Side-chain substitutions in a minibinder against a RelE/StbE family toxin

The target is an addiction module toxin of the RelE/StbE family, possibly a single domain of it. The site considered here spans strands, helices and adjoining loops, and mixes hydrophobic with charged residues.

Target sequence: MKYKVIIRQKAEKQLNKLDDSMKLKIMRYIKQNLNNTDNPKKFGKALRYNLKGFWRYRVENYRIIAKIEKDKLVILIVQIDKRDKIYI

Starting minibinder, 63 residues: ENYTLTPEQRREFLEVLRKKGISPDDIDIRTVFVPGENDEDDYVIVFVFNRRTGERLTVILNA

Folding the sequences together gives this model.
């Protein structure tokens, strides 16, 4: 069963603020590792405390924060930012 | 840019809408082909506006 990636408007806006090189690397990661995956948890880390229910993926100094909607087979990307700037 | 989805891309896009419970009749879309460094890196972006809910979403499809 395959998950589809959807990117929320906030995360899309964050992507558009990045230089083209970094945006390409992040989009490549999403396409290669998350979109159409049957195991969305494989390369991610479940977040705790105030971020419970979200998952984190790493691309260089950036983090992709997502919610895995298992009932819908969707990975919803909610935030993309540098590792020291992650907020929900 | 007005990129036309292939039949396979259209089927995949409609599946995403179904998974999110979005009616194709309730949306406006804009499609963009994004070339990668190699042909294998090409992808398609569909920007979705849901007229019923006001929600904006971005869907990624294989090229």
């Amino acid at each position: 069963m395959k998950y589809k990636v959807i990117i929320r408007q906030k995360a899309e806006k964050q992507l558009n603020k990045l230089d083209d090189s970094m945006k390409l690397k992040i989009m490549r990661y999403i396409k290669q590792n998350l979109n159409n995956t049957d195991n969305p948890k494989k390369f991610g880390k479940a977040l705790r405390y105030n971020l419970k229910g979200f998952w984190r993926y790493r691309v260089e100094n950036y983090r992709i924060i997502a919610k895995i909607e298992k009932d819908k087979l969707v990975i919803l990307i909610v935030q993309i930012d540098k590792r020291d700037k992650i907020y929900i | 840019e007005n990129y036309t989805l292939t039949p396979e891309q259209r089927r995949e896009f409609l599946e995403v809408l179904r998974k999110k419970g979005i009616s194709p009749d309730d949306i406006d879309i804009r499609t963009v082909f994004v070339p990668g460094e190699n042909d294998e890196d090409d992808y398609v972006i569909v920007f979705v506006f849901n007229r019923r809910t006001g929600e904006r979403l971005t869907v990624i499809l294989n090229a």

Nothing here is measured in an assay: all structures and effects on binding are a model's predictions. Each design is made from, and compared with, the best so far, called the baseline. The first baseline, the starting binder, cannot be placed on the target with confidence.

1. What does I to Y at position 60, in the binder's third strand, do? Result: It is predicted to be harmful. Neither version has a reliable pose, so contacts cannot say why.

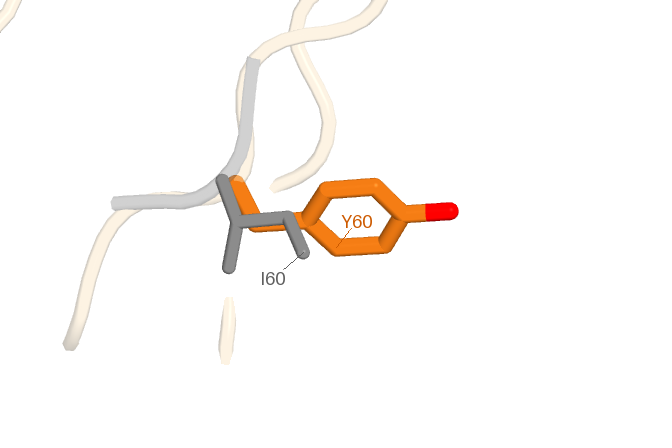
I to Y at position 60, old binder laid onto the new pose, with the old side chain gray, the new orange, and no target residue (blue elsewhere) near enough to draw. The close-ups each come from a single predicted structure, whose polar contacts are dashed; the text goes by what most predictions agree on, which may be fewer bonds.

2. What about I to L at position 29 (first strand), E to D at 40 (loop) and T to Y at 58 (third strand)? Result: The set is predicted to be deleterious. The binder's placement stays uncertain.

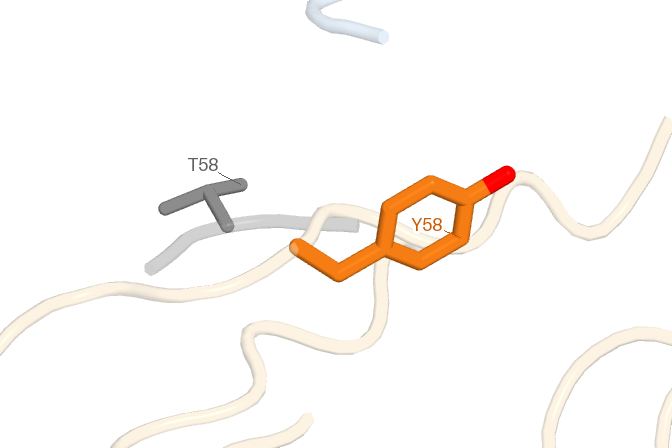
T to Y at position 58, old binder laid onto the new pose, with no target residue nearby.

3. How do K to R at position 19 (first helix), I to Y at 60 and N to P at 62 (loop) fare? Result: Together they are predicted to be harmful, again with no dependable contacts to interpret.

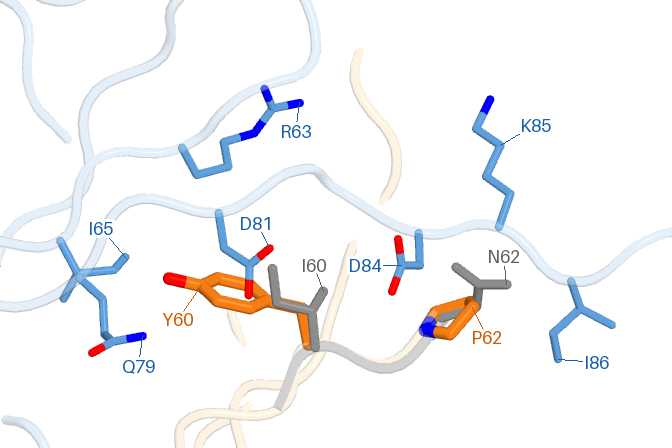
I to Y at position 60 and N to P at 62, old binder laid onto the new pose, near target R63, I65 and Q79.

4. What follows from T to F at position 58 alone? Result: A deleterious effect is predicted, and the pose remains unresolved.

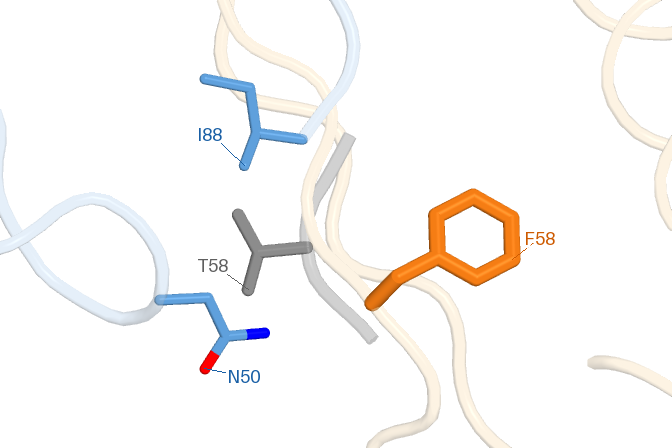
T to F at position 58, old binder laid onto the new pose, with target N50 and I88.

5. And K to R at position 19 alone? Result: It is predicted to be highly beneficial and becomes the baseline. In a now confident pose, R19 hydrogen-bonds to the backbone of target K2 and L73 and lies against K4, K72, L73 and V74. Arginine's branched tip probably bridges backbone oxygens better than lysine can. In design 3, one or both companion substitutions evidently cancel this gain.

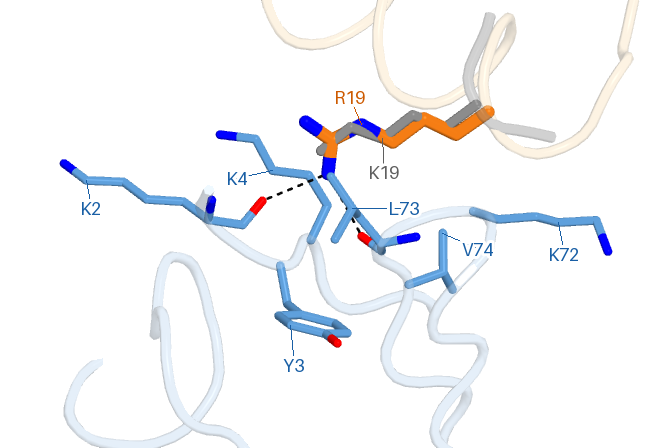
K to R at position 19, with target K2, K4, K72, L73 and V74.

6. What happens with E to H at position 12 (first helix), L to V at 57 (third strand) and T to V at 58? Result: The design is predicted to be very harmful, and its pose becomes unreliable. In the baseline, binder E12 forms a salt bridge with target K4, L57 touches target I6, and T58 hydrogen-bonds to target E12. Losing the charge, bulk or hydroxyl could each matter.

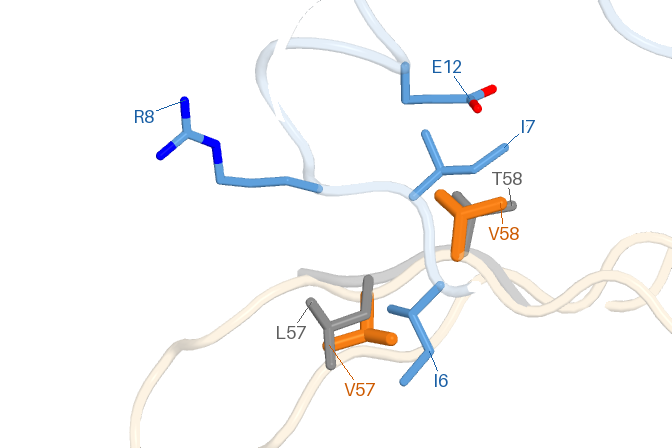
L to V at position 57 and T to V at 58, laid onto the earlier pose, with target I6, I7, R8 and E12.

7. How about K to E at position 20 (first helix), L to Y at 57 and T to D at 58? Result: These are predicted to be strongly deleterious, leaving no trustworthy pose. Acids replace K20, which pairs with target E69, and T58, which bonds to target E12, so charge repulsion is a plausible cause.

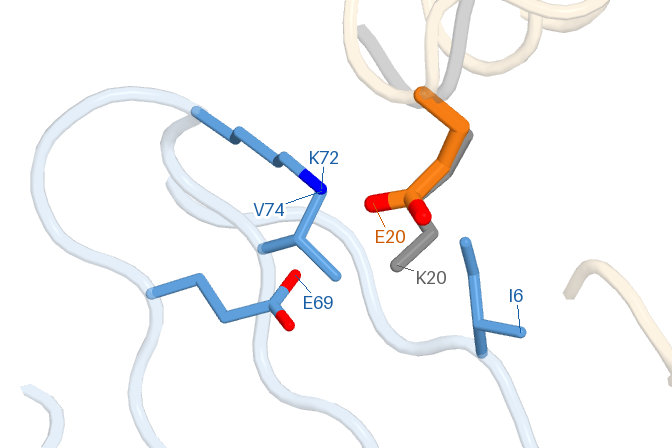
K to E at position 20, with target I6, E69, K72 and V74.

8. What comes of R to Q at position 19, E to Y at 37 (loop) and T to F at 58? Result: A very harmful effect is predicted, and the placement turns uncertain. R19's backbone bonds, E37's salt bridge to target R28 and T58's bond to target E12 are all at stake, so blame cannot be assigned.

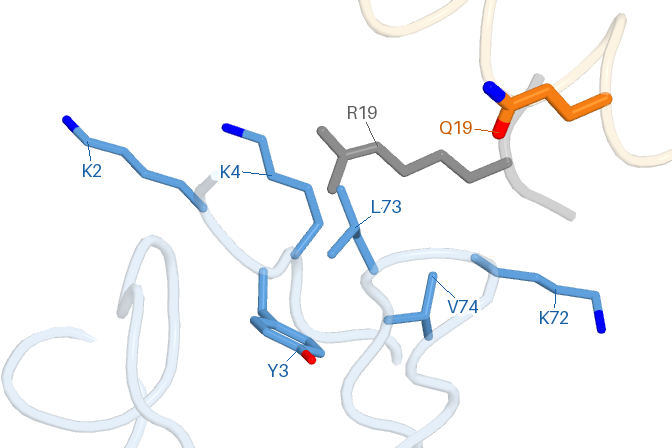
R to Q at position 19, laid onto the earlier pose, with target K2, K72 and L73.

9. What do D to P at position 39 (loop), F to H at 47 (second strand) and I to F at 60 do? Result: They are predicted to be helpful and are carried forward. Where I60 touches target I7 and M27, F60 nestles among V5, M27, I30, K31 and N35 and pairs backbones with V5. H47 turns packing against target E12 into a hydrogen bond, and binder N62 gains one to target N35. Position 39 makes no lasting contact either way. Better filling and polar pairing may both contribute.

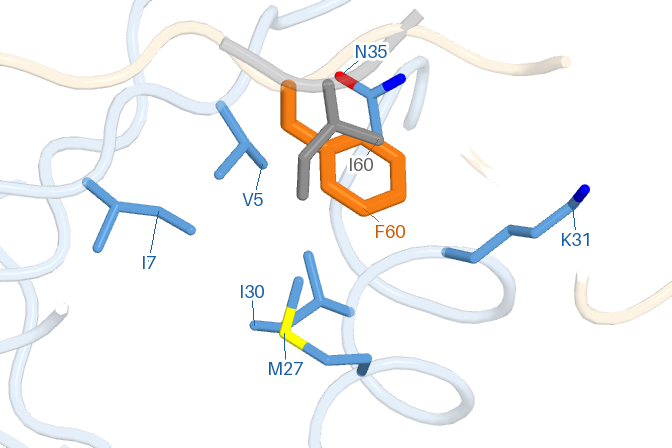
I to F at position 60, with target V5, I7, M27, I30, K31 and N35.

10. What about K to L at position 20, L to F at 57 and T to S at 58? Result: The combination is predicted to be highly beneficial and is the new baseline. L20 keeps contact with target I6 but gives up V74 and the E69 salt bridge. F57 still meets I6, while S58 retains the backbone bond with target I7 and the bond to target E12. Better hydrophobic cover of I6 may help, though the contacts hardly explain so large a gain.

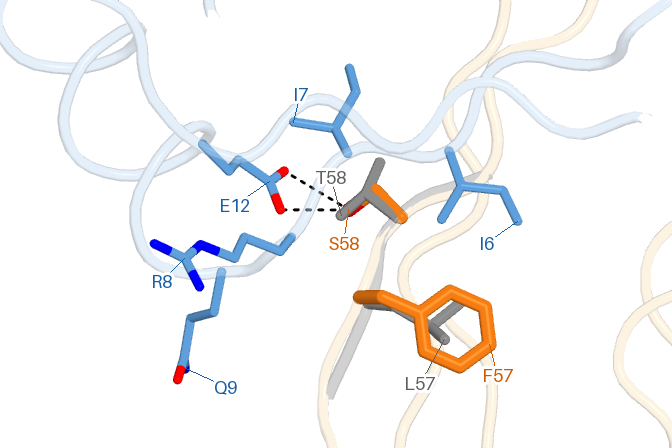
L to F at position 57 and T to S at 58, with target I6, I7 and E12.

11. How do E to D at position 1 (loop), S to T at 58 and N to D at 62 fare? Result: They are predicted to be harmful. Position 1 has no steady contact, T58 keeps serine's bonds, and D62 adds links to target K31 and N36. The binder's loop at E37, E40 and D41 loses contacts with target L24 and K31, perhaps outweighing those additions.

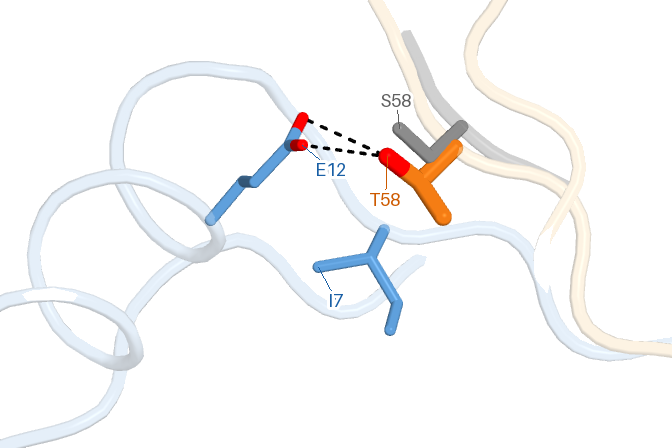
S to T at position 58, with target I7 and E12.

12. What follows from V to I at position 16 (first helix), L to F at 20 and F to R at 60? Result: The trio is predicted to be severely deleterious. Both helix positions keep their partners. R60 abandons phenylalanine's contacts, including the target V5 backbone bond, for I7 and a salt bridge with target E12. Vacating a largely hydrophobic pocket is the likeliest cost.

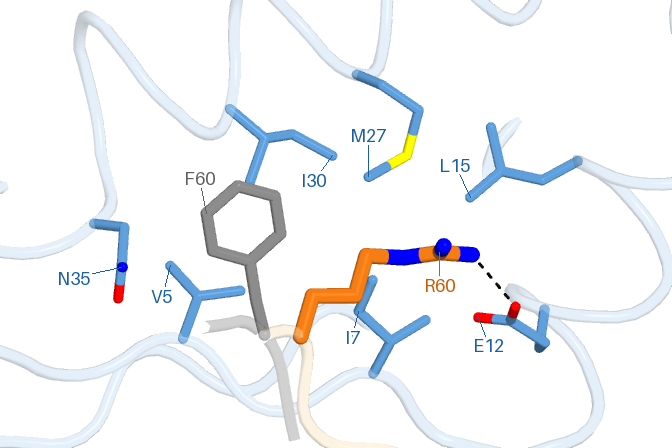
F to R at position 60, with target V5, I7, E12 and M27.

13. What happens with E to W at position 12, R to I at 19 and Y to I at 43 (second strand)? Result: This design is predicted to be very harmful. W12 loses the salt bridge to target K4, and I19 the bonds to target K2 and L73. I43 reaches target R28 and K31 as well as M27, but added packing apparently cannot replace those polar links.

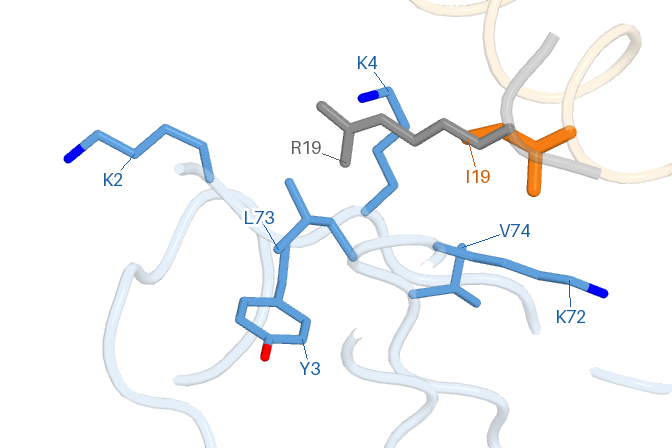
R to I at position 19, with target K2, K72, L73 and V74.

14. And S to T at position 58, F to Y at 60 and L to F at 61 (third strand)? Result: A deleterious effect is predicted. T58 and Y60 preserve their predecessors' contacts, and position 61, previously free of the target, just grazes its N35. R19 slips off target V74 and D42 loses its bond to target K31, but no clear cause emerges.

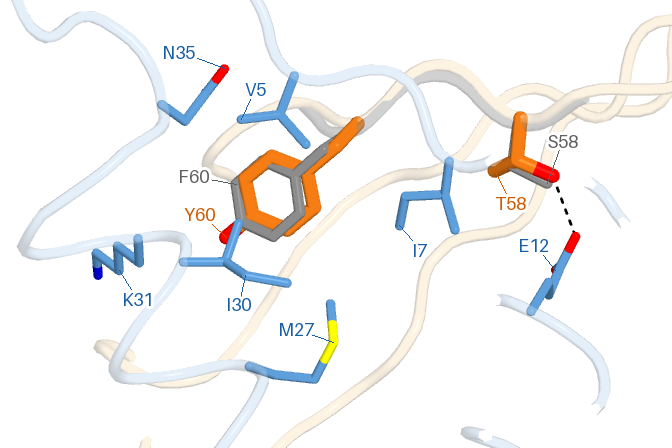
F to Y at position 60 and S to T at 58, with target V5, I7, E12 and M27.

15. What comes of L to Y at position 20, V to E at 59 (third strand) and N to A at 62? Result: They are predicted to be strongly harmful. Y20 leaves target I6 for E69, K72 and V74. Position 59, which only brushed target V5, now sets an acid against I6. A62 cannot keep the bond to target N35, and R19 trades its bond to target K2 for K72. More polar surroundings for I6 may be part of the penalty.

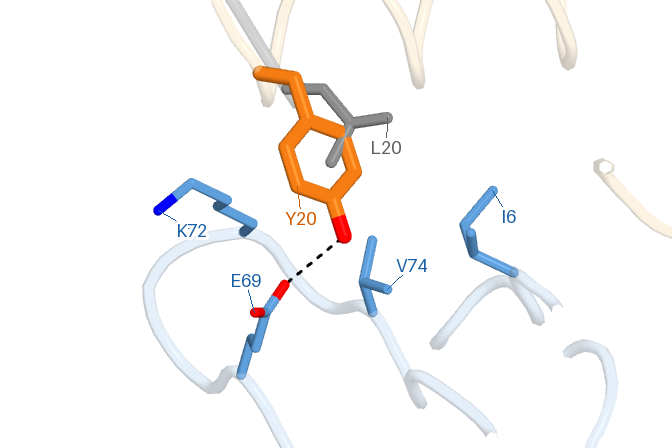
L to Y at position 20, with target I6, E69, K72 and V74.

16. What do R to E at position 19, E to D at 40 and Y to F at 43 do? Result: The set is predicted to be highly deleterious. D40 keeps its backbone bond to target K31, and F43 still meets target M27. E19 touches only target K72, and its side chain cannot donate arginine's hydrogen bonds, a likely cause alongside lost loop contacts with target L24 and K31.

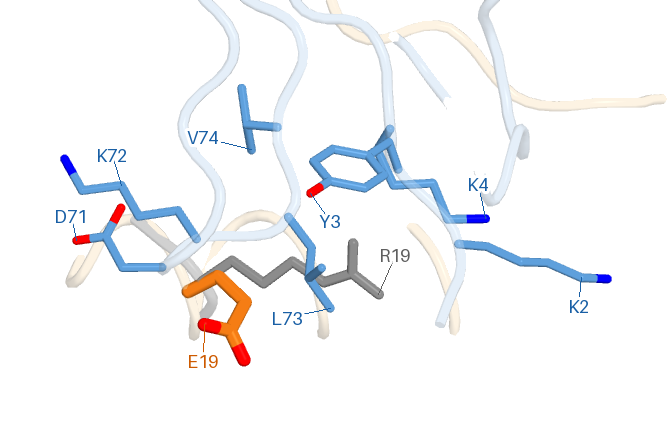
R to E at position 19, with target K2, D71, K72 and L73.

17. How about E to D at position 37, E to Y at 40 and F to H at 60? Result: These substitutions are predicted to be harmful. The shorter D37 loses the salt bridge to target R28, while Y40 keeps its backbone bond. H60 retains target M27 but shifts toward I7 and E12 and loses the V5 pairing. As with R60, target E12 may draw a polar side chain out of the pocket.

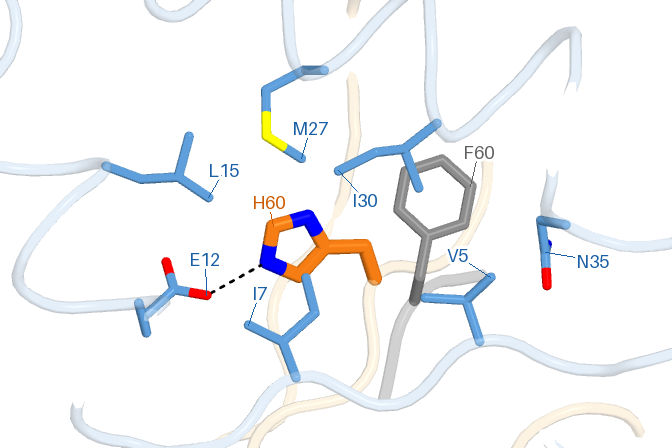
F to H at position 60, with target V5, I7, E12 and M27.

The best overall is design 10, predicted to be far better than the start. It carries the substitutions of designs 5, 9 and 10.

Final sequence: ENYTLTPEQRREFLEVLRRLGISPDDIDIRTVFVPGENPEDDYVIVHVFNRRTGERFSVFLNA

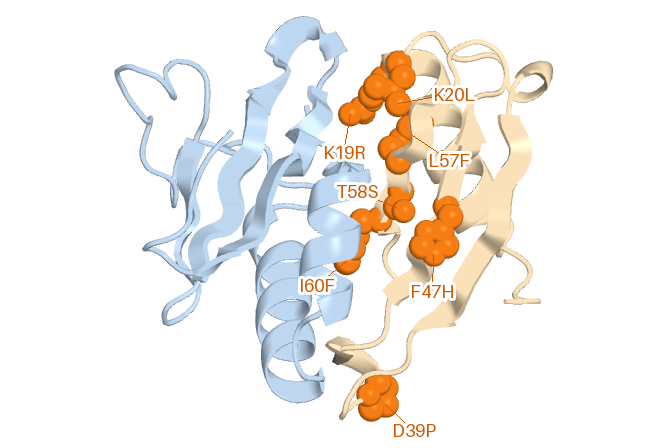
The final complex, target pale blue and binder pale orange, with side chains that differ from the start as orange spheres.

What does this target want? The predictions most clearly favor arginine at binder position 19, bonding to the backbone of target K2 and L73; this is the only gain traced to one substitution. They also favor a third strand paired with target V5 and I7, with F60 in the pocket by target M27 and I30. Hydrophobic V16, L20 and F57 cover target I6, while polar H47 and S58 bond to target E12, and N62 to target N35. Acids at binder positions 12, 37 and 41 complement target K4 and R28.

On evidence mostly from combined substitutions, the predictions disfavor replacing R19, putting charged or polar side chains at position 60, and placing acids at 20, 58 or 59, near target E69, E12 and I6.